# Tuning a helical minibinder against single-stranded DNA-binding protein

The starting design is a 75-residue minibinder that lays its second and third helices across the strands of its target, single-stranded DNA-binding protein. All structures and binding effects here are computed, with a model scoring each interface, and none is measured.

Target sequence: MNTACLIGLVACLPRPVGADGEVGLLLITQRDPAGDRIDRHRVILSPRHTPDLAEFSPGATVYVEGHLARHGERRRVSVIAHRAWSIAPAPPAPEETPATGTHASPREHRRAGHARRVAIGTARERLIWVRPTTVRPGSAAAATPSPKRPGWRPPSPSQ

Starting binder: QHFEERFPKFLKEARAGGFTEEEMKEFEEAFIRFFEKLKESGDSPEENAKRFIRVLRLFYDIFLLRRRRRRLRRQ

Folding the sequences together gives this model.
Amino acid sequence: MNTACLIGLVACLPRPVGADGEVGLLLITQRDPAGDRIDRHRVILSPRHTPDLAEFSPGATVYVEGHLARHGERRRVSVIAHRAWSIAPAPPAPEETPATGTHASPREHRRAGHARRVAIGTARERLIWVRPTTVRPGSAAAATPSPKRPGWRPPSPSQ
Amino acid sequence: QHFEERFPKFLKEARAGGFTEEEMKEFEEAFIRFFEKLKESGDSPEENAKRFIRVLRLFYDIFLLRRRRRRLRRQ
Repeated sequence: MNTACLIGLVACLPRPVGADGEVGLLLITQRDPAGDRIDRHRVILSPRHTPDLAEFSPGATVYVEGHLARHGERRRVSVIAHRAWSIAPAPPAPEETPATGTHASPREHRRAGHARRVAIGTARERLIWVRPTTVRPGSAAAATPSPKRPGWRPPSPSQ
Repeated sequence: QHFEERFPKFLKEARAGGFTEEEMKEFEEAFIRFFEKLKESGDSPEENAKRFIRVLRLFYDIFLLRRRRRRLRRQ
């Protein structure tokens, strides 16, 4: 049995491929120690073998174990994953100063984005990309403006 | 397990290979996460031992690539 095993960086957002909920990853690896050449690997994730897509954002480091086969209508050589794990998350884009003293951050939701099945069990079952959401629940509700105008008259009105 | 004895040795060798302390922290965190995934996978100890050895080389290679890409982004 041919087994392929690699660790690579996710190059772009995972995309649905095929009709059965499969998802395509593009991984980048280093070809040689000089670091000038990279290889790109097409990896096919199956829902049966890859339970969580949330950690496969661009820049994440991912371990894949699977086998080589041609996949899809174009019959591209791909790694058909038997397992895939994110082992380092995508680095945060901004270098924000951590508010280390302000909060312990138990509200950190690591939903950086993921493919999600919708219409499960119907003929229109498909994957969609779910965008990241803010980690502060209720922030929009806290934006309710208080009445800033003291438009009413001073305390002794006979109206 | 012998994996836990071998990991500190490998980190020492990687540090000697020129990774900065920040890069070593990233390396260590990634390897710990991989180890946690191995434990959750339920695979046999023999399969995990093979993965452990293979993974050390793959980690070194990918962290070289991460370093190269980080330097390119600074430009």

On binder helix 2, F34, K37, L38 and S41 gather around the target's W85. On helix 3, L58, F59, I62 and L65 cover a largely nonpolar strip that includes the target's I7 and L9. Binder D43 and R51 form salt bridges with target R83 and E65, respectively. Each step makes a few swaps in the current lead, the best design so far.

## Step 1: S41->N and R68->W

With S41->N and R68->W, predicted binding is reduced. Binder position 41 rests against the target's W85 either way. R68, on helix 3, had hydrogen-bonded to the backbone of target G35, whereas tryptophan only grazes that residue, and the binder moves. Losing the bond is a plausible cause, though the swaps are not separated.

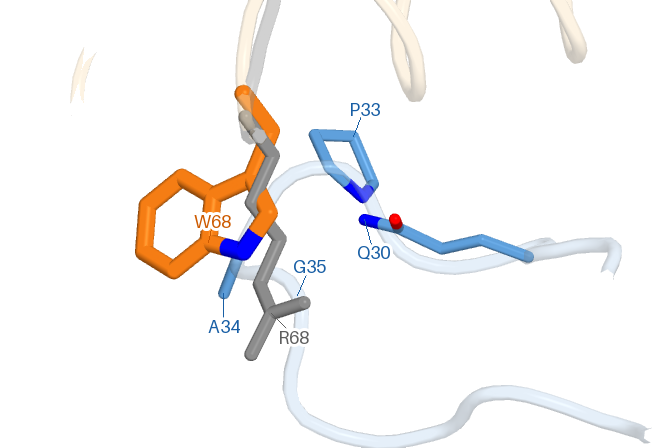
R68->W near target Q30, P33 and G35, with the old side chain gray, the new one orange and target residues blue. Throughout, dashed lines are the polar contacts of just the one model drawn; the text follows the consensus of the predictions, so the two can differ.

## Step 2: E29->Q, R54->T, L65->M and R68->I

The combination of E29->Q, R54->T, L65->M and R68->I is far inferior by the score. Binder Q29 loses a faint contact, and T54 still meets the target's C5. M65 no longer reaches target I28, while I68 trades the G35 hydrogen bond for nonpolar contact with target L9 and W129. As the binder resettles, its I62 and R66 both lose L9, so the new contacts may come at their expense.

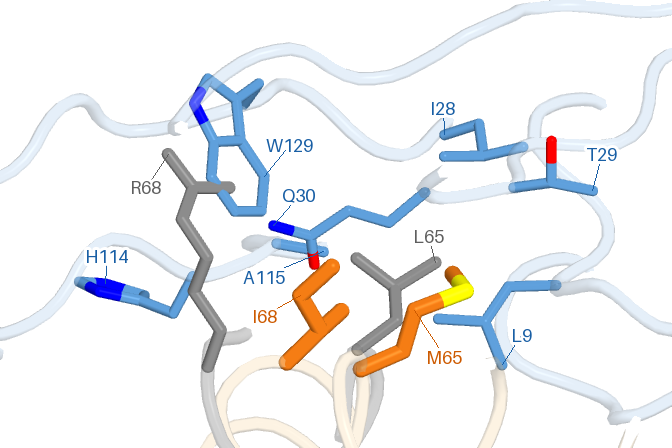
L65->M and R68->I beside target L9, I28, Q30 and W129, with the old binder overlaid on the new pose.

## Step 3: S41->Q and I62->N

S41->Q and I62->N leave predicted binding essentially unchanged. The longer Q41 reaches the target's R83 as well as W85. In helix 3, N62 gives up target L9 but hydrogen-bonds to T61, whose hydroxyl offers an amide a partner in an otherwise greasy strip. Binder V55 also loses target Y63, and gains and losses may simply cancel. The starting design remains the current lead.

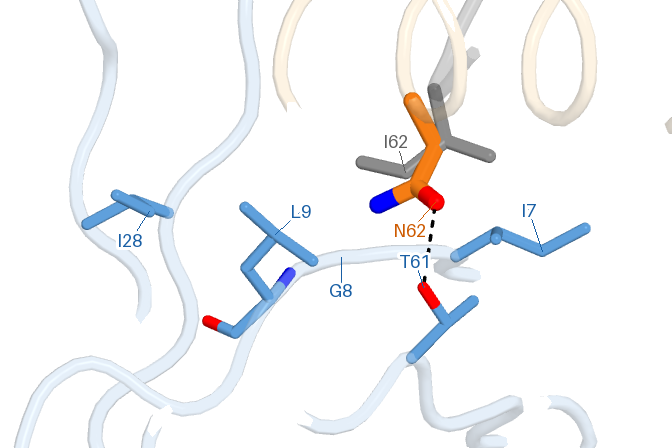
I62->N among target I7, G8, L9 and T61.

## Step 4: I62->N, R69->L, R70->E and L72->A

Together, I62->N, R69->L, R70->E and L72->A are expected to enhance affinity. N62 again bonds to the target's T61, and the binder adjusts so that its previously detached tail engages. L69 nestles against target G59, P91 and A115, and A72 makes a backbone hydrogen bond with P92. E70 forms a salt bridge with target R116 and hydrogen bonds with H114 and the A115 backbone.

An acid suits this basic patch, which could have repelled the old arginine. The tail is the likely source of the gain, although no swap is isolated. All four carry forward in the current lead.

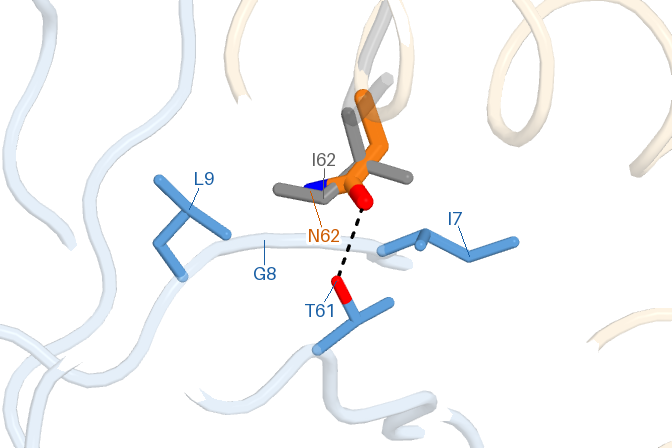
I62->N beside target I7, L9 and T61, with the old binder overlaid on the new pose.

## Step 5: A30->S, R33->K, L64->F and E70->Y

The design with A30->S, R33->K, L64->F and E70->Y is inferior by the score. Binder S30 and F64 keep their predecessors' contacts, and K33 adds a hydrogen bond to the backbone of target S86. Y70, however, touches only the target's P91, abandoning H114, A115 and R116. A neutral ring cannot replace a salt bridge, which may explain the decline.

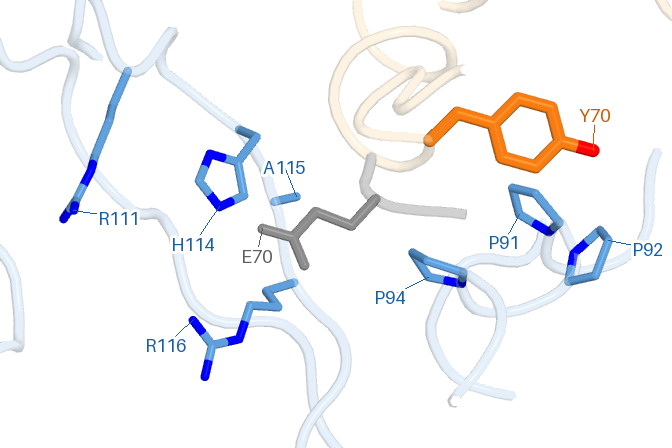
E70->Y near target P91, H114, A115 and R116.

## Step 6: L38->H and L64->Y

Predicted binding is sharply reduced by L38->H and L64->Y. Binder H38 still lies against the target's W85, and Y64 against P33, while binder R66 loses target P91. Both swaps put polar rings in place of leucine, but the contacts do not explain so large a drop.

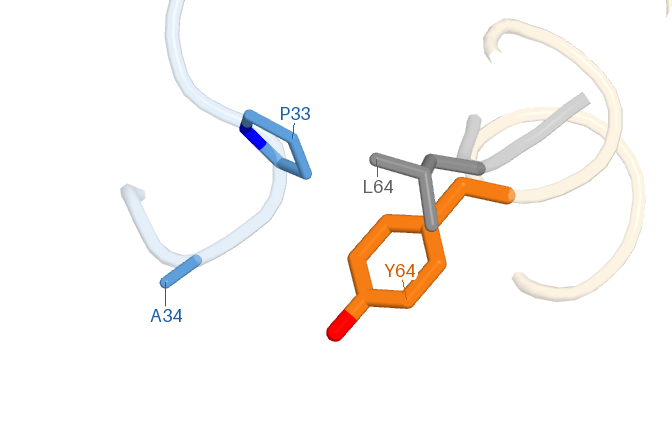
L64->Y next to target P33 and A34.

## Step 7: R33->K and S41->G

R33->K with S41->G scores about level with the current lead. K33, on helix 2, keeps the target's I87 and adds a salt bridge to E55 and a bond to the S86 backbone. G41 has no side chain to offer target W85. Either these effects offset each other or neither matters much, and neither swap is kept.

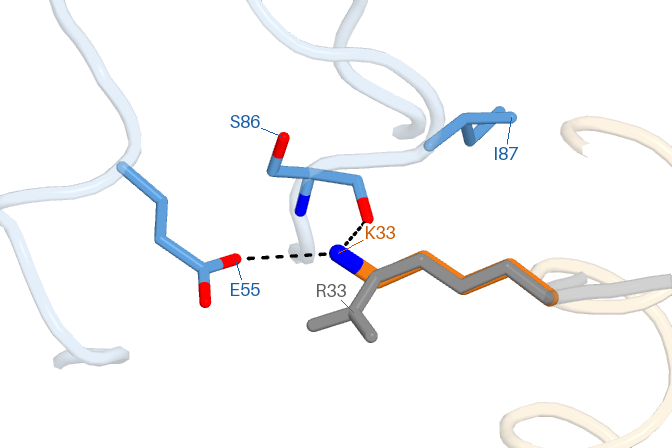
R33->K with target E55, S86 and I87.

## Step 8: L65->I and A72->E

L65->I and A72->E are expected to reduce affinity. Isoleucine branches closer to the backbone than leucine, and here it misses the target's I28 and W129. E72 leaves target P92 for H114, and binder R68 and E70 both lose their backbone bonds to target A115. The tail seems to be held less securely.

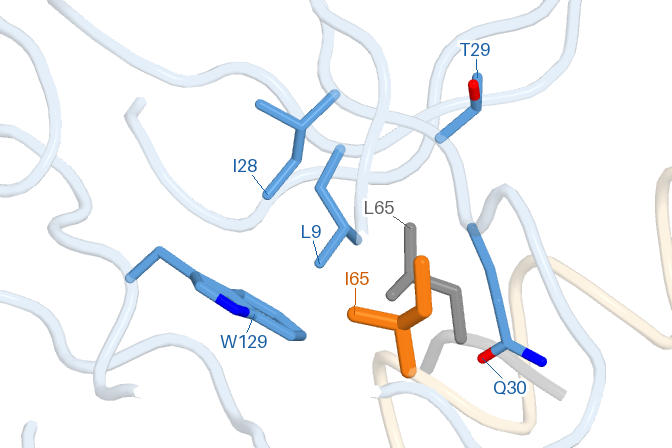
L65->I among target L9, I28, Q30 and W129.

## Step 9: R33->V, R51->H, L65->W and E70->R

Making R33->V, R51->H, L65->W and E70->R reduces predicted binding. Binder V33 only brushes the target's I87, and H51 replaces the salt bridge to target E65 with hydrogen bonds to it and Y63. W65 adds target I38, but the binder moves and its N62 loses the T61 bond. R70 comes away from the target, as might be expected of a positive charge facing R116.

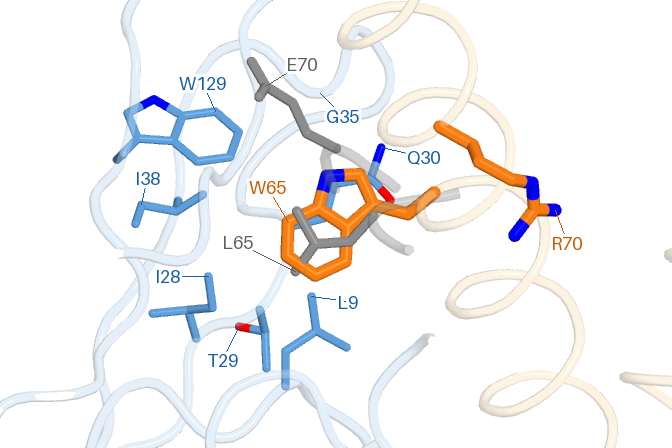
L65->W and E70->R, with target L9, I28, I38 and W129.

## Step 10: S41->Q and F59->L

The pair S41->Q and F59->L is superior by the score. Q41 again spans the target's R83 and W85. The smaller L59 keeps target I7 and lets go of I87, while binder R54 picks up target C5. Leucine may let helix 3 seat more comfortably, but the contacts give no clear explanation, and Q41 was part of a neutral pair in step 3. Both swaps join the current lead.

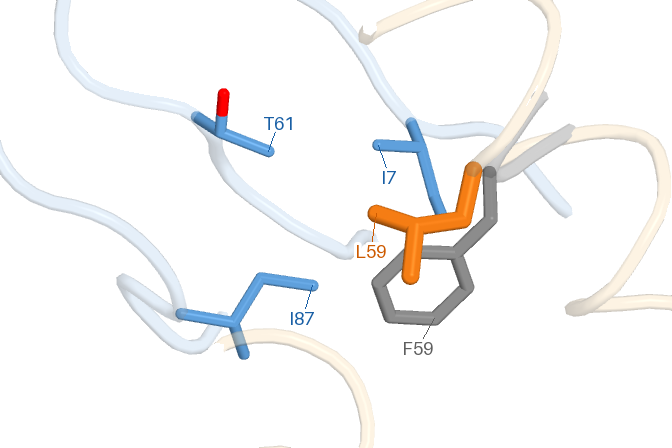
F59->L beside target I7, T61 and I87.

## Step 11: A30->G, R33->K, Q41->E and R66->F

With A30->G, R33->K, Q41->E and R66->F, predicted binding is greatly reduced. Binder E41 gains a salt bridge to the target's R83, but K33 loses the hold on target E55 and S86 that R33 has in the current lead, and G30 may loosen helix 2. F66 covers target I7 through L9 yet cannot reproduce arginine's hydrogen bonds to T61 and the P89 backbone. The binder shifts, and its N62 loses T61 too, suggesting that this polar cluster matters.

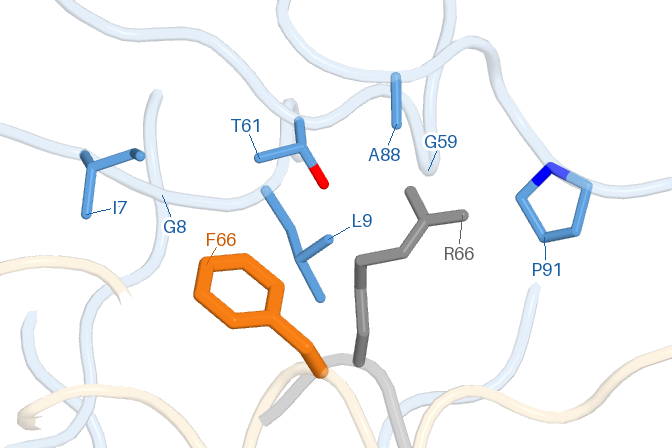
R66->F near target I7, L9, T61 and P91.

## Step 12: L65->W and R68->N

L65->W plus R68->N is inferior by the score. In the current lead, binder R68 hydrogen-bonds to the target's Q30 and the backbones of P33, G35, G113 and A115, while leaning on H114 and W129. The short asparagine keeps none of this. W65 again reaches target I38, but the binder slides and its L58 loses target C5 and L6.

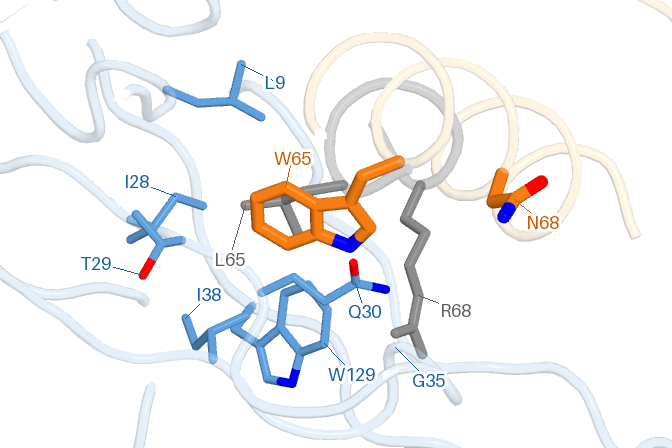
L65->W and R68->N near target Q30, G35, I38 and W129.

## Step 13: Q41->S, L65->W, R66->L and R71->E

A large reduction in affinity is expected from Q41->S, L65->W, R66->L and R71->E. Binder S41 gives up the target's R83, and E71 leaves P91. L66 retains only target L9, without the hydrogen bonds. As in both earlier W65 designs, the binder is displaced, which hints that tryptophan is too bulky there.

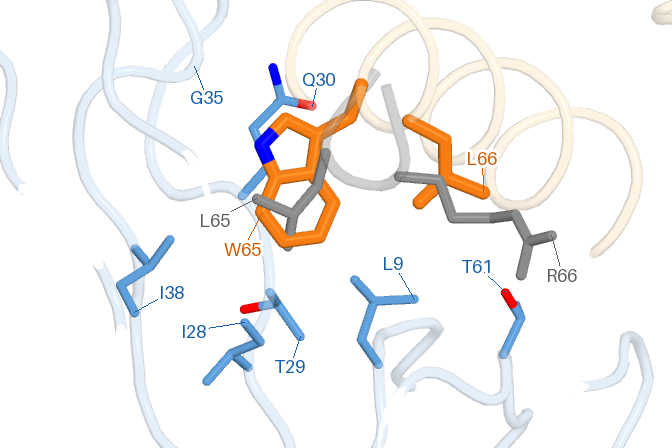
L65->W and R66->L with target L9, I28, I38 and T61.

## Step 14: F34->Y, R51->Y, L58->I and A72->V

F34->Y, R51->Y, L58->I and A72->V give a design that is much inferior by the score. Binder Y34 preserves its contacts with the target's Y63, W85 and I87. In the altered pose, though, Y51 loses the salt bridge to target E65, I58 keeps I7 but not C5 or L6, and V72 detaches from P92. The damage may be spread along the interface.

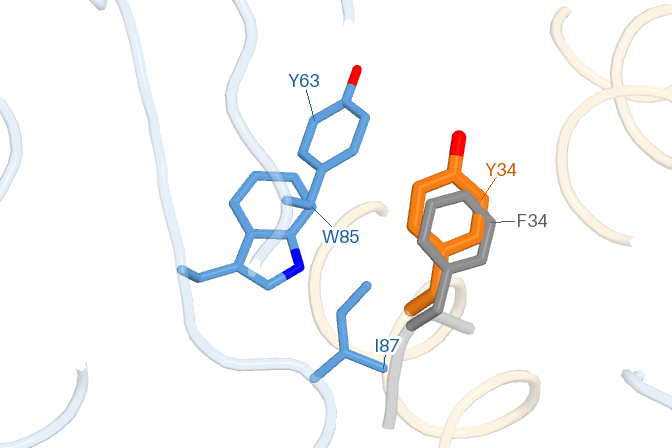
F34->Y against target Y63, W85 and I87, with the old binder overlaid on the new pose.

## Step 15: K37->V and R71->V

Predicted binding is reduced with K37->V and R71->V. Binder V37 still touches the target's W85, though Q41 no longer does. V71 moves from target P91 to A93 and P94, and the tail gains backbone bonds to target R117. These additions apparently do not cover the losses, which include binder R68's bond to target P33. Valine's poor fit in helices could also count against V37.

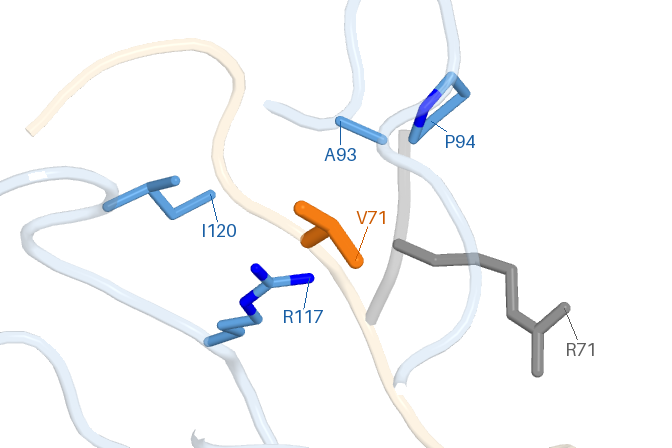
R71->V near target A93, P94 and R117, with the old binder overlaid on the new pose.

## Step 16: L58->I, L59->Y, R66->Q and R68->E

L58->I, L59->Y, R66->Q and R68->E are expected to reduce affinity severely. The binder adopts a different pose. Its I58 holds only the target's I7, Y59 and Q66 end up by target W152 and R153, and E68 finds no lasting partner. Removing both arginines while reshaping the nonpolar face probably leaves helix 3 with too little to position it.

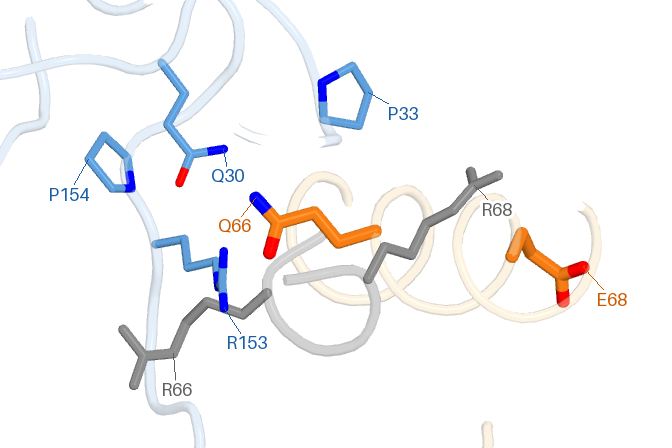
R68->E and R66->Q with target Q30, P33, R153 and P154, the old binder overlaid on the new pose.

## Step 17: L38->V and R68->E

The variant carrying L38->V and R68->E is inferior by the score. Binder V38 stays on the target's W85, but E68 retains only H114. Glutamate cannot donate hydrogen bonds to backbone carbonyls as arginine does, a likely part of the cost. The binder also shifts, breaking the salt bridge between its D43 and target R83.

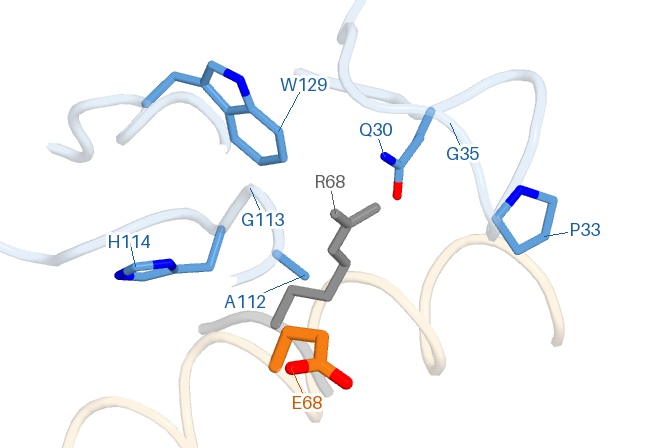
R68->E near target Q30, P33, G35, H114 and W129.

## What this target wants

The best design comes from step 10 and is far superior to the start by the score. It carries S41->Q, F59->L, I62->N, R69->L, R70->E and L72->A, and its interface is predicted with confidence.

Final binder: QHFEERFPKFLKEARAGGFTEEEMKEFEEAFIRFFEKLKEQGDSPEENAKRFIRVLRLLYDNFLLRRRLERARRQ

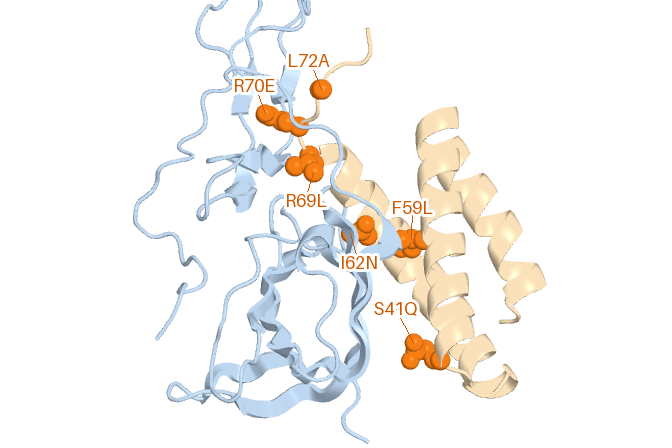
The final complex, with the target pale blue, the binder pale orange and side chains changed from the start shown as orange spheres.

Because swaps always came in groups, the lessons for single positions are inferences. The predictions favor a nonpolar core, with binder F34 and L38 by the target's W85 and leucines at binder positions 58, 59 and 65 along the strip around target I7 and L9. They also favor long hydrogen-bond donors at its edge: binder R66, joined by N62 at target T61, and R68 among the target's loop backbones.

In the binder's tail, the preferred pattern is a nonpolar L69, an acidic E70 facing target R116, and a small A72 beside target P92. Binder D43 and R51 supply further salt bridges, while positions 33 and 41 appear more forgiving.

The predictions argue against replacing binder R66 or R68, removing the acid at 70, putting isoleucine at 58, or reshaping L65, even when a larger side chain touches more of the target.